The starting design was a 118-residue nanobody (VHH) that had no reliably predicted way of sitting on its target, an IrrE N-terminal-like domain-containing protein.

Target sequence: MLDENISRASIPSRPRWDRARREADKLTEPYAKPPIPVHRIAEQSGVDVIFADFGRHAQTVSGFCDFKGAKLYVNRKDNTDRQSFTIAHELGHWILHRELFIAFPDRYPVLPRISAPNKADPLEKEANHFAAHLLVPDRLLSPIRNAAVPALARAFGVSATMMGFRVRNE

Starting design: QGQLVESGGGLVQPGGSLRLSCADAGDNFSNYDMAWYRQAPGKERELVARIFRFGPTDYADFVKGRFTISRDNAKSTLYLQMNSLKPEDTAMYYCAREEGPRGKYKYWGQGTRVTVSA

A model of the two together, with the target as the first chain:
């Protein structure tokens, strides 16, 4: 039976950086070269990836996850690199936060998160850290780390901005 | 399992408009993905539009901005606003409640007929 003692006290006050990285590394281990097939990994993790129109939110929302429905919505109008990051980010929530978000729906409602995500939120920081390591695993980056950032970004299928942050932050 | 009852079909001239409705008699409408399909004589049933339970939508390419799917969860009702109608839009239109991966499990209404006279 599921542990019914999940409480607000179990909500992390600080990002669990090592856990986010380790969970991303588990998912990328079978892949020997970039780019990482993030769409396939998400579906193999039990979530359907859906590219859809967001209506009046199309200019402000990149995506969100319906945890009970196991659906990951991605803005159809975003470019490929942004879509890949969105998939990786929301998969981070699926892997790391699904039980918490289901247990506390009043605190973690779907609609407010899709409008204005709180970047200071430890859970958002965990999802971003997960996404960065999923798309750009250390084991694949390390041998070629000294290459130019634009070349690395193309090889891994991510934006140059994201790759710049990834290279500086390990 | 709640019945799905479509209405709003009829005869309309090319360029005209119709608004289709689909009332869901069930008690769990807000938790389903909903879709409109159509079937012209001699053709296979094809997707027109889908609206997911949290609001994102997906349209068939032939819609080209002419139709708008929407839902009113308080009334348990799905809508299809159809503008700039063409003779090739003539078909039976079906409401569907969808479940499972990629909408694999579908529950159909009885359909409403749309005829666009040339």
């Amino acid at each position: 039976m599921l542990d019914e003692n999940i409480s607000r006290a179990s909500i992390p006050s600080r990002p669990r950086w090592d856990r986010a990285r380790r969970e991303a590394d588990k998912l990328t281990e079978p892949y020997a070269k970039p780019p990482i097939p993030v769409h396939r990994i998400a579906e193999q993790s039990g979530v359907d990836v859906i590219f859809a129109d967001f209506g009046r939110h199309a200019q402000t929302v990149s995506g969100f996850c319906d945890f009970k429905g196991a659906k990951l919505y991605v803005n159809r109008k975003d470019n490929t690199d942004r879509q890949s990051f969105t998939i990786a980010h929301e998969l981070g929530h699926w892997i790391l936060h699904r039980e918490l978000f289901i247990a506390f729906p009043d605190r973690y409602p779907v609609l407010p998160r899709i409008s204005a995500p709180n970047k200071a939120d430890p859970l958002e920081k965990e999802a971003n850290h997960f996404a960065a390591h999923l798309l750009v695993p250390d084991r694949l980056l390390s041998p070629i780390r000294n290459a130019a950032v634009p070349a690395l970004a193309r090889a891994f299928g991510v934006s140059a901005t994201m790759m710049g942050f990834r290279v500086r932050n390990e | 399992q709640g019945q799905l009852v479509e209405s709003g079909g009829g005869l309309v001239q090319p360029g005209g408009s119709l608004r289709l409705s689909c009332a869901d008699a069930g008690d769990n409408f807000s938790n389903y993905d909903m879709a409109w399909y159509r079937q012209a004589p001699g053709k296979e049933r094809e997707l027109v539009a889908r609206i997911f339970r949290f609001g994102p939508t997906d349209y068939a390419d032939f819609v080209k901005g002419r139709f708008t799917i929407s839902r009113d969860n308080a009334k348990s009702t799905l809508y299809l606003q159809m503008n700039s109608l063409k003779p090739e839009d003539t078909a039976m239109y079906y409401c569907a409640r969808e479940e499972g991966p990629r909408g694999k499990y579908k529950y159909w209404g009885q359909g409403t007929r749309v005829t666009v006279s040339a």

All structures and outcomes described here were computed predictions, not measurements. Residues were numbered sequentially along each chain, not by an antibody convention. Each mutant was made from the best design so far and compared with it, and all mutations were in the binder.

Carrying F52L+R53F in CDR2, the binder was predicted to attach less firmly than the starting design. The pair replaced an aromatic ring with a smaller aliphatic side chain and a positive charge with a ring. Neither design could be placed reliably, so contacts could not explain the loss, and the pair was dropped.

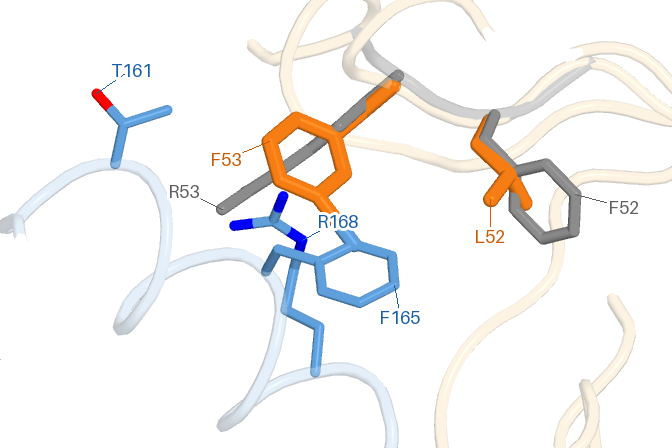
F52L+R53F near target T161, F165 and R168, with the old binder overlaid on the new pose (old side chains gray, new ones orange, target residues blue). The close-ups each come from a single predicted structure, whose polar contacts are dashed; the description keeps to bonds found in a majority of the models.

Checked in silico, F52D+T57D looked like a downgrade. It added two negative charges to CDR2, one in place of the phenylalanine ring. The binding mode remained unresolved, the two effects could not be separated, and the starting design was retained.

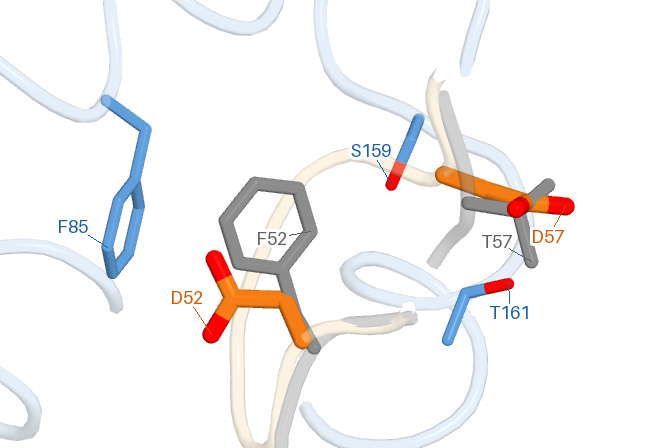
F52D+T57D near target F85, S159 and T161, with the old binder overlaid on the new pose.

The D33Q+F54R mutant was assessed next, and its predicted binding was weaker than that of the starting design. CDR1 lost a negative charge, and CDR2 exchanged a hydrophobic ring for a positive side chain. There were again no dependable contacts to interpret, and neither mutation was kept.

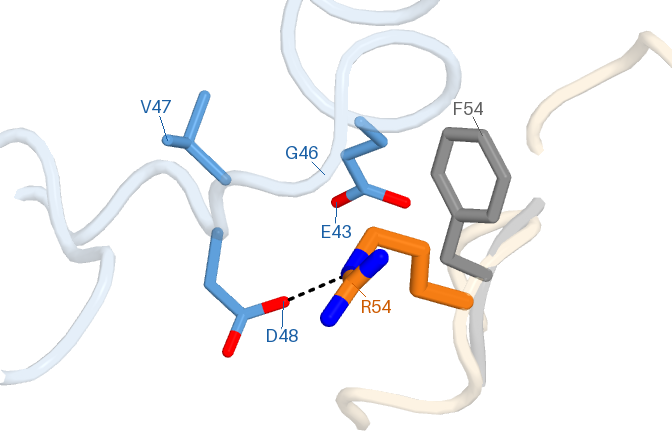
F54R near target E43, G46, V47 and D48, with the old binder overlaid on the new pose.

The F52H mutant's engagement with the target likely faded. Histidine kept a ring in this CDR2 position, but a smaller and more polar one. Although the pose remained uncertain, this single mutation suggested that phenylalanine suited position 52 better, and F52 stayed.

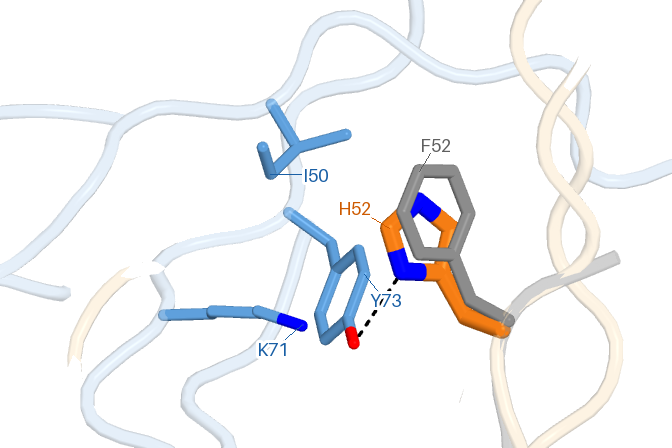
F52H with target I50, K71 and Y73.

There was reason to expect that F54V made binding stronger. The binder now adopted a well-defined pose, with V54 of CDR2 resting against target F64, D66, Y73, V110 and L111. A compact, branched side chain plausibly fitted this largely hydrophobic patch where phenylalanine had been too bulky. The F54V mutant became the best design so far.

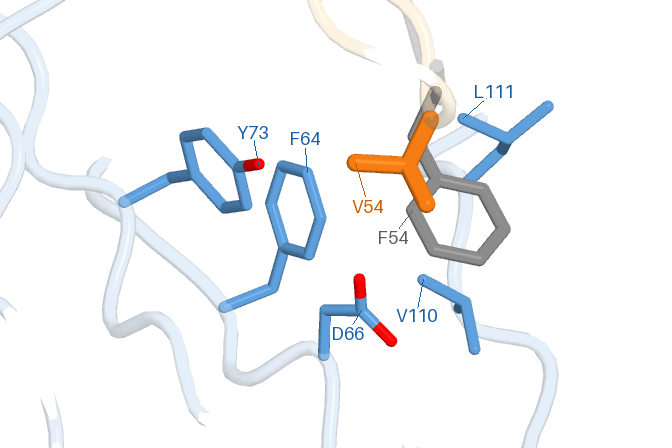
F54V with target F64, D66, Y73, V110 and L111.

Judged against the best design so far, the R53P mutant's predicted hold was far looser. Binder R53 had formed a salt bridge with target D66, whereas the mutant had no settled pose. Proline both removes the charge and restricts the backbone, and either could have disturbed CDR2. R53 was retained.

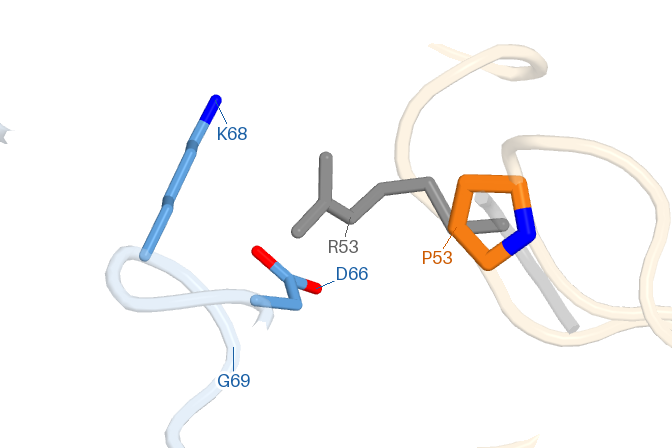
R53P overlaid on the earlier design's pose, with target D66, K68 and G69.

Carrying N31R+G55I, the binder was predicted to attach far less firmly. Neither N31 in CDR1 nor G55 in CDR2 had touched the target consistently, so lost contacts did not explain why the pose became uncertain. Glycine may have allowed a turn in CDR2 that isoleucine could not adopt, but an effect of N31R could not be excluded. Both mutations were discarded.

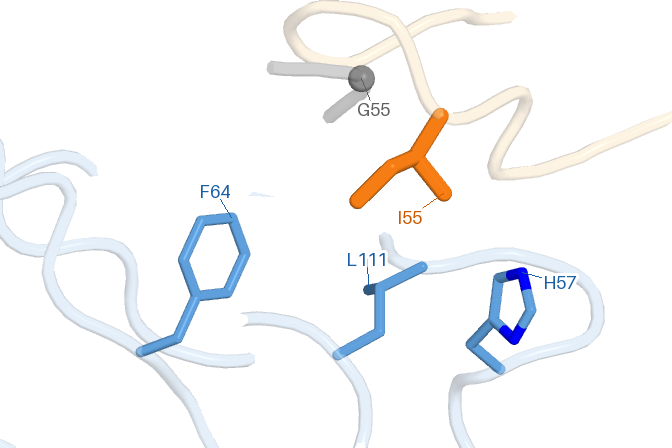
G55I with target H57, F64 and L111.

Checked in silico, T57Q looked like no real change. Both threonine and glutamine at this CDR2 position formed a backbone-to-backbone hydrogen bond with target D53, an interaction that does not directly involve the side chain. Binder V54 lost its contact with target V110 at no evident cost. T57Q was not carried forward.

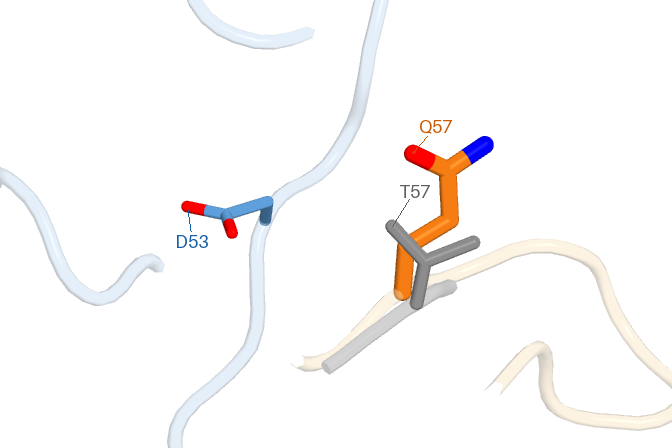
T57Q with target D53.

When the P101R mutant was assessed, its predicted binding was stronger than that of the best design so far. P101 in CDR3 had only grazed target D48. Arginine formed salt bridges with target E43 and D48, hydrogen-bonded to the E43 backbone and lay against G46 and D48. Its length and positive charge appeared well suited to spanning the two acidic residues, giving the binder an anchor outside CDR2. P101R was kept alongside F54V.

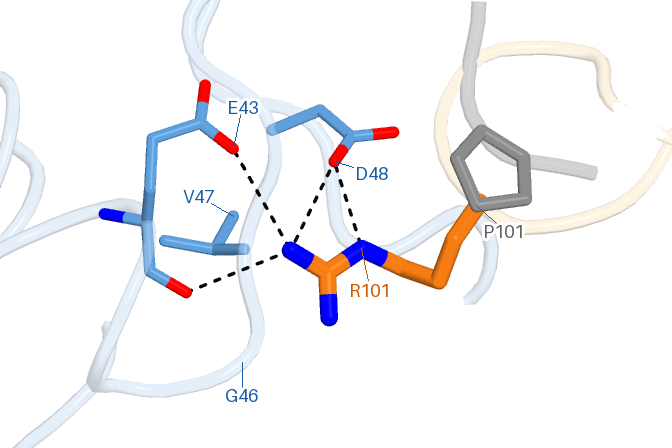
P101R with target E43, G46, V47 and D48.

The V54I mutant's engagement with the target likely weakened. Isoleucine met the same target residues as valine, F64, D66 and Y73, so the contacts alone did not account for the difference. Together with the earlier preference for valine over phenylalanine, the result suggested a site with little room for even one extra carbon. V54 stayed.

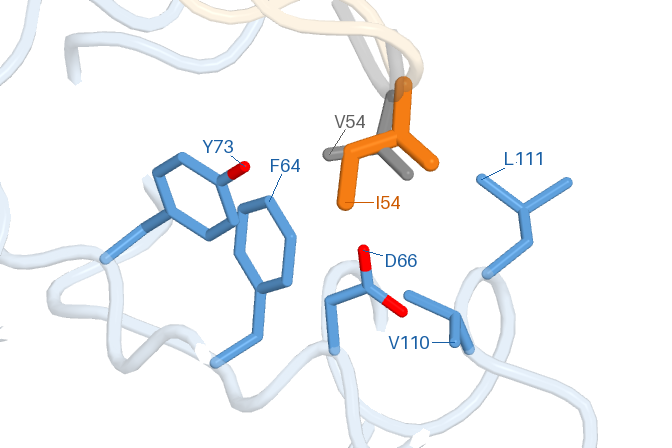
V54I with target F64, D66, Y73, V110 and L111.

There was reason to expect that T57Y+G103N made binding much stronger. Y57 in CDR2 preserved the backbone hydrogen bond with target D53 and added packing against target D53 and G55, as a broad, flat ring is well able to do. In CDR3, where G103 had made no consistent contact, N103 brushed target D48 and K71, and nearby binder G100 gained a backbone hydrogen bond to K71. Neither mutation was made alone, so the gain could not be assigned to either. Both joined the best design so far.

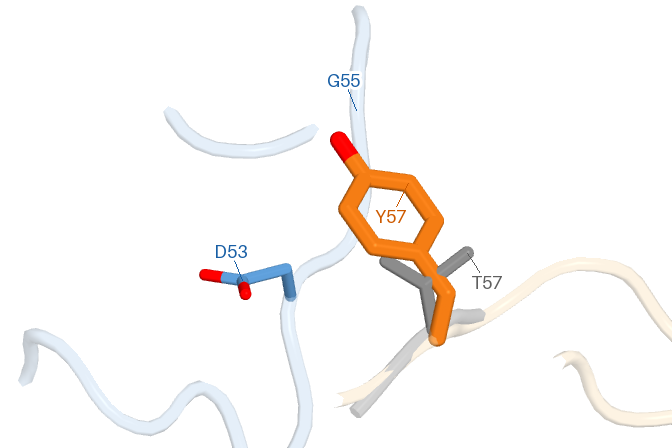
T57Y with target D53 and G55.

Judged against that design, the P56E+G100N mutant's modelled hold was far looser. Binder P56 had nestled among target F54, F64 and Y73, and the G100 backbone had bonded to target K71, but the mutant could not be placed with confidence. A charge among aromatic rings would probably be costly, and replacing glycine might have strained CDR3. The two explanations could not be distinguished, and the pair was rejected.

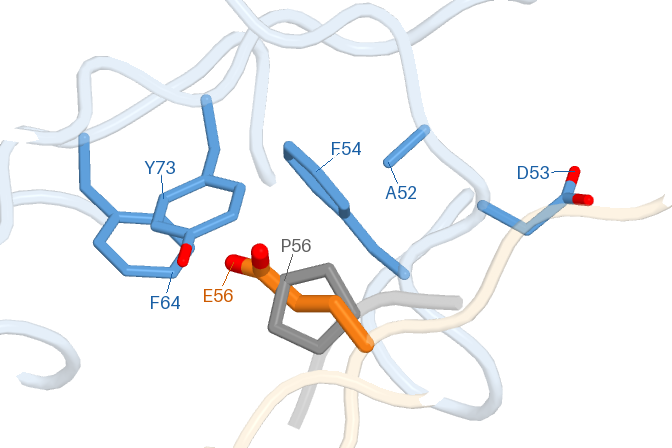
P56E overlaid on the earlier design's pose, with target A52, D53, F54, F64 and Y73.

Carrying P56H, the binder was expected to attach far less firmly. Histidine kept the contact with target Y73 and reached target A52, but left target F54 and F64. Although binder R53 gained packing against target D66, binder Y57 lost both its backbone hydrogen bond and its packing. The larger, more polar ring thus appeared to dislodge its neighbour as well, and P56 was retained.

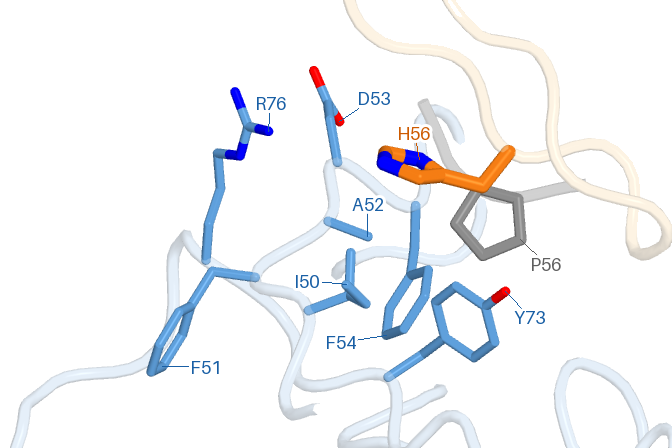
P56H with target I50, F51, A52, D53, F54, Y73 and R76.

Checked in silico, F52K+V54I looked like a large downgrade. Binder F52 had lain against target I50, K71 and Y73, and V54 against target F64, D66 and Y73; the mutant had no dependable pose. V54I alone had cost less in an earlier background, suggesting that F52K added to the damage, perhaps by removing the ring and putting a positive charge beside target K71. Neither mutation was kept.

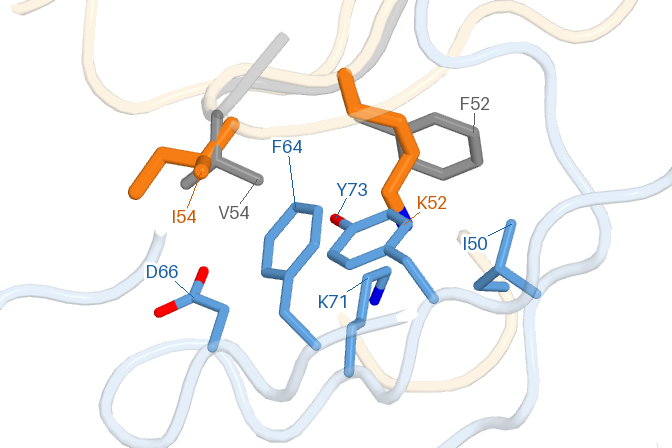
F52K+V54I overlaid on the earlier design's pose, with target I50, F64, D66, K71 and Y73.

The D33E+Y57H mutant was then assessed, and its computed binding was far weaker than that of the best design so far. In CDR1, D33 had scarcely reached target K71, whereas the longer E33 packed against it, formed a salt bridge with it and hydrogen-bonded to target Y73. However, H57 lost the backbone hydrogen bond and only skimmed target D53, F54 and G55. The pose also shifted: binder F52 traded target I50 and K71 for A52, binder V54 traded target Y73 for V110, and binder R53 gained packing against target D66. The new contacts apparently did not make up for those lost, though neither mutation could be blamed alone. Both were dropped.

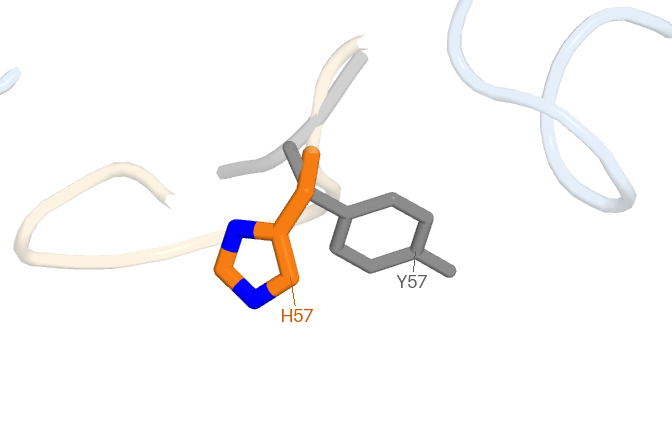
Y57H, with the old binder overlaid on the new pose and no target residue drawn.

The P56M mutant's engagement with the target likely diminished. Methionine touched the same target residues as proline, F54, F64 and Y73, leaving the loss unexplained by contacts. Its hydrophobicity may have made it less damaging than histidine, while it lacked the rigidity with which proline could shape the loop. P56 stayed.

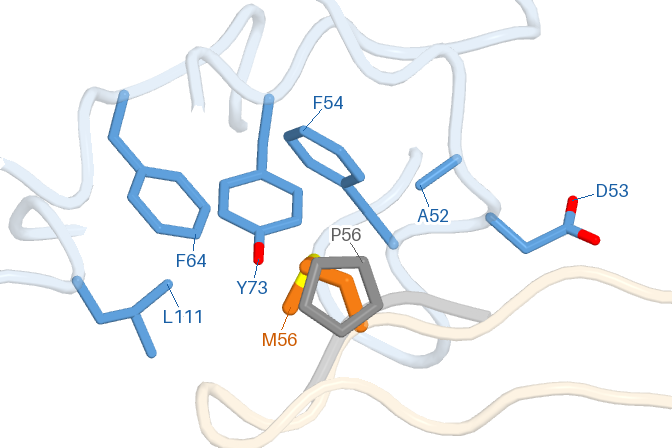
P56M with target A52, D53, F54, F64, Y73 and L111.

There was reason to expect that N103D made binding weaker. Binder N103 had made only glancing contact with target D48 and K71, while aspartate formed a salt bridge with K71. Repulsion from nearby D48, or the cost of stripping water from a charged group, may have outweighed that bridge. N103 was retained.

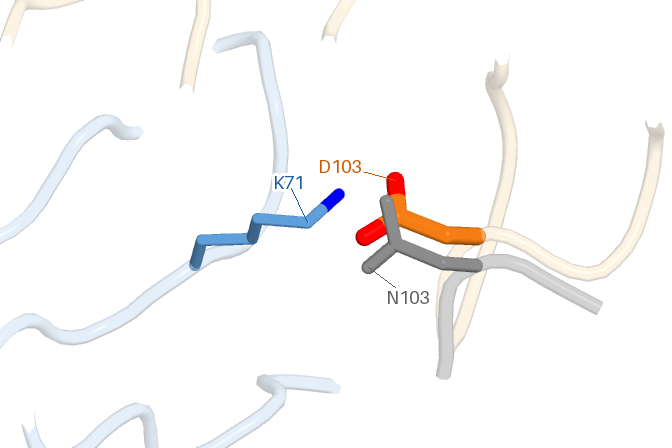
N103D with target K71.

The best design overall carried F54V+T57Y+P101R+G103N. It had a confidently modelled interface and was predicted to bind far better than the starting design.

Final design: QGQLVESGGGLVQPGGSLRLSCADAGDNFSNYDMAWYRQAPGKERELVARIFRVGPYDYADFVKGRFTISRDNAKSTLYLQMNSLKPEDTAMYYCAREEGRRNKYKYWGQGTRVTVSA

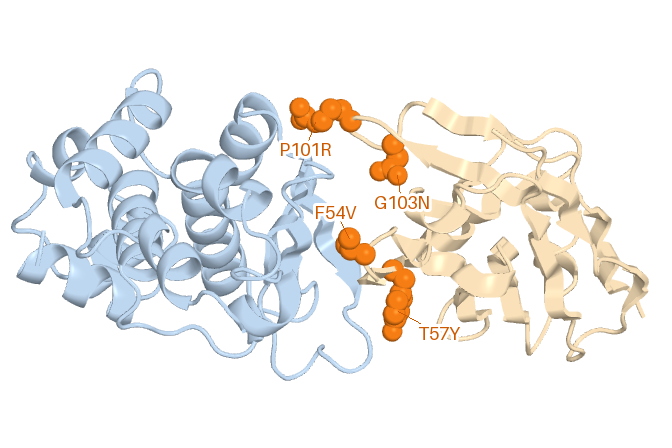
The whole final complex, with the target pale blue, the binder pale orange and the side chains that differ from the start shown as orange spheres.

Taken together, the predictions favored a binder whose CDR2 covered the target's aromatic patch of F54, F64 and Y73 with closely fitting hydrophobic side chains. They favored phenylalanine at binder position 52, against target I50, K71 and Y73, a compact valine at 54 and a rigid proline at 56. Tyrosine at 57, introduced together with N103, combined packing with a backbone hydrogen bond to target D53. Salt bridges flanked this core, from binder R53 to target D66 and from binder D58, which was never varied, to target R76. In CDR3, the predictions favored a long, positive arginine at 101 reaching target E43 and D48, accompanied by backbone hydrogen bonds from binder G100 to target K71 and from binder R102 to target D48.

The predictions disfavored larger side chains at binder position 54, histidine at 52, proline at 53 and every replacement tried for P56. Mutants that replaced binder G55 or G100 also fared badly, although each carried a second mutation. Both mutants that gained a salt bridge to target K71 were predicted to bind more weakly, so the predictions favored keeping CDR2 closely seated and position 103 neutral over adding acidic partners for that lysine.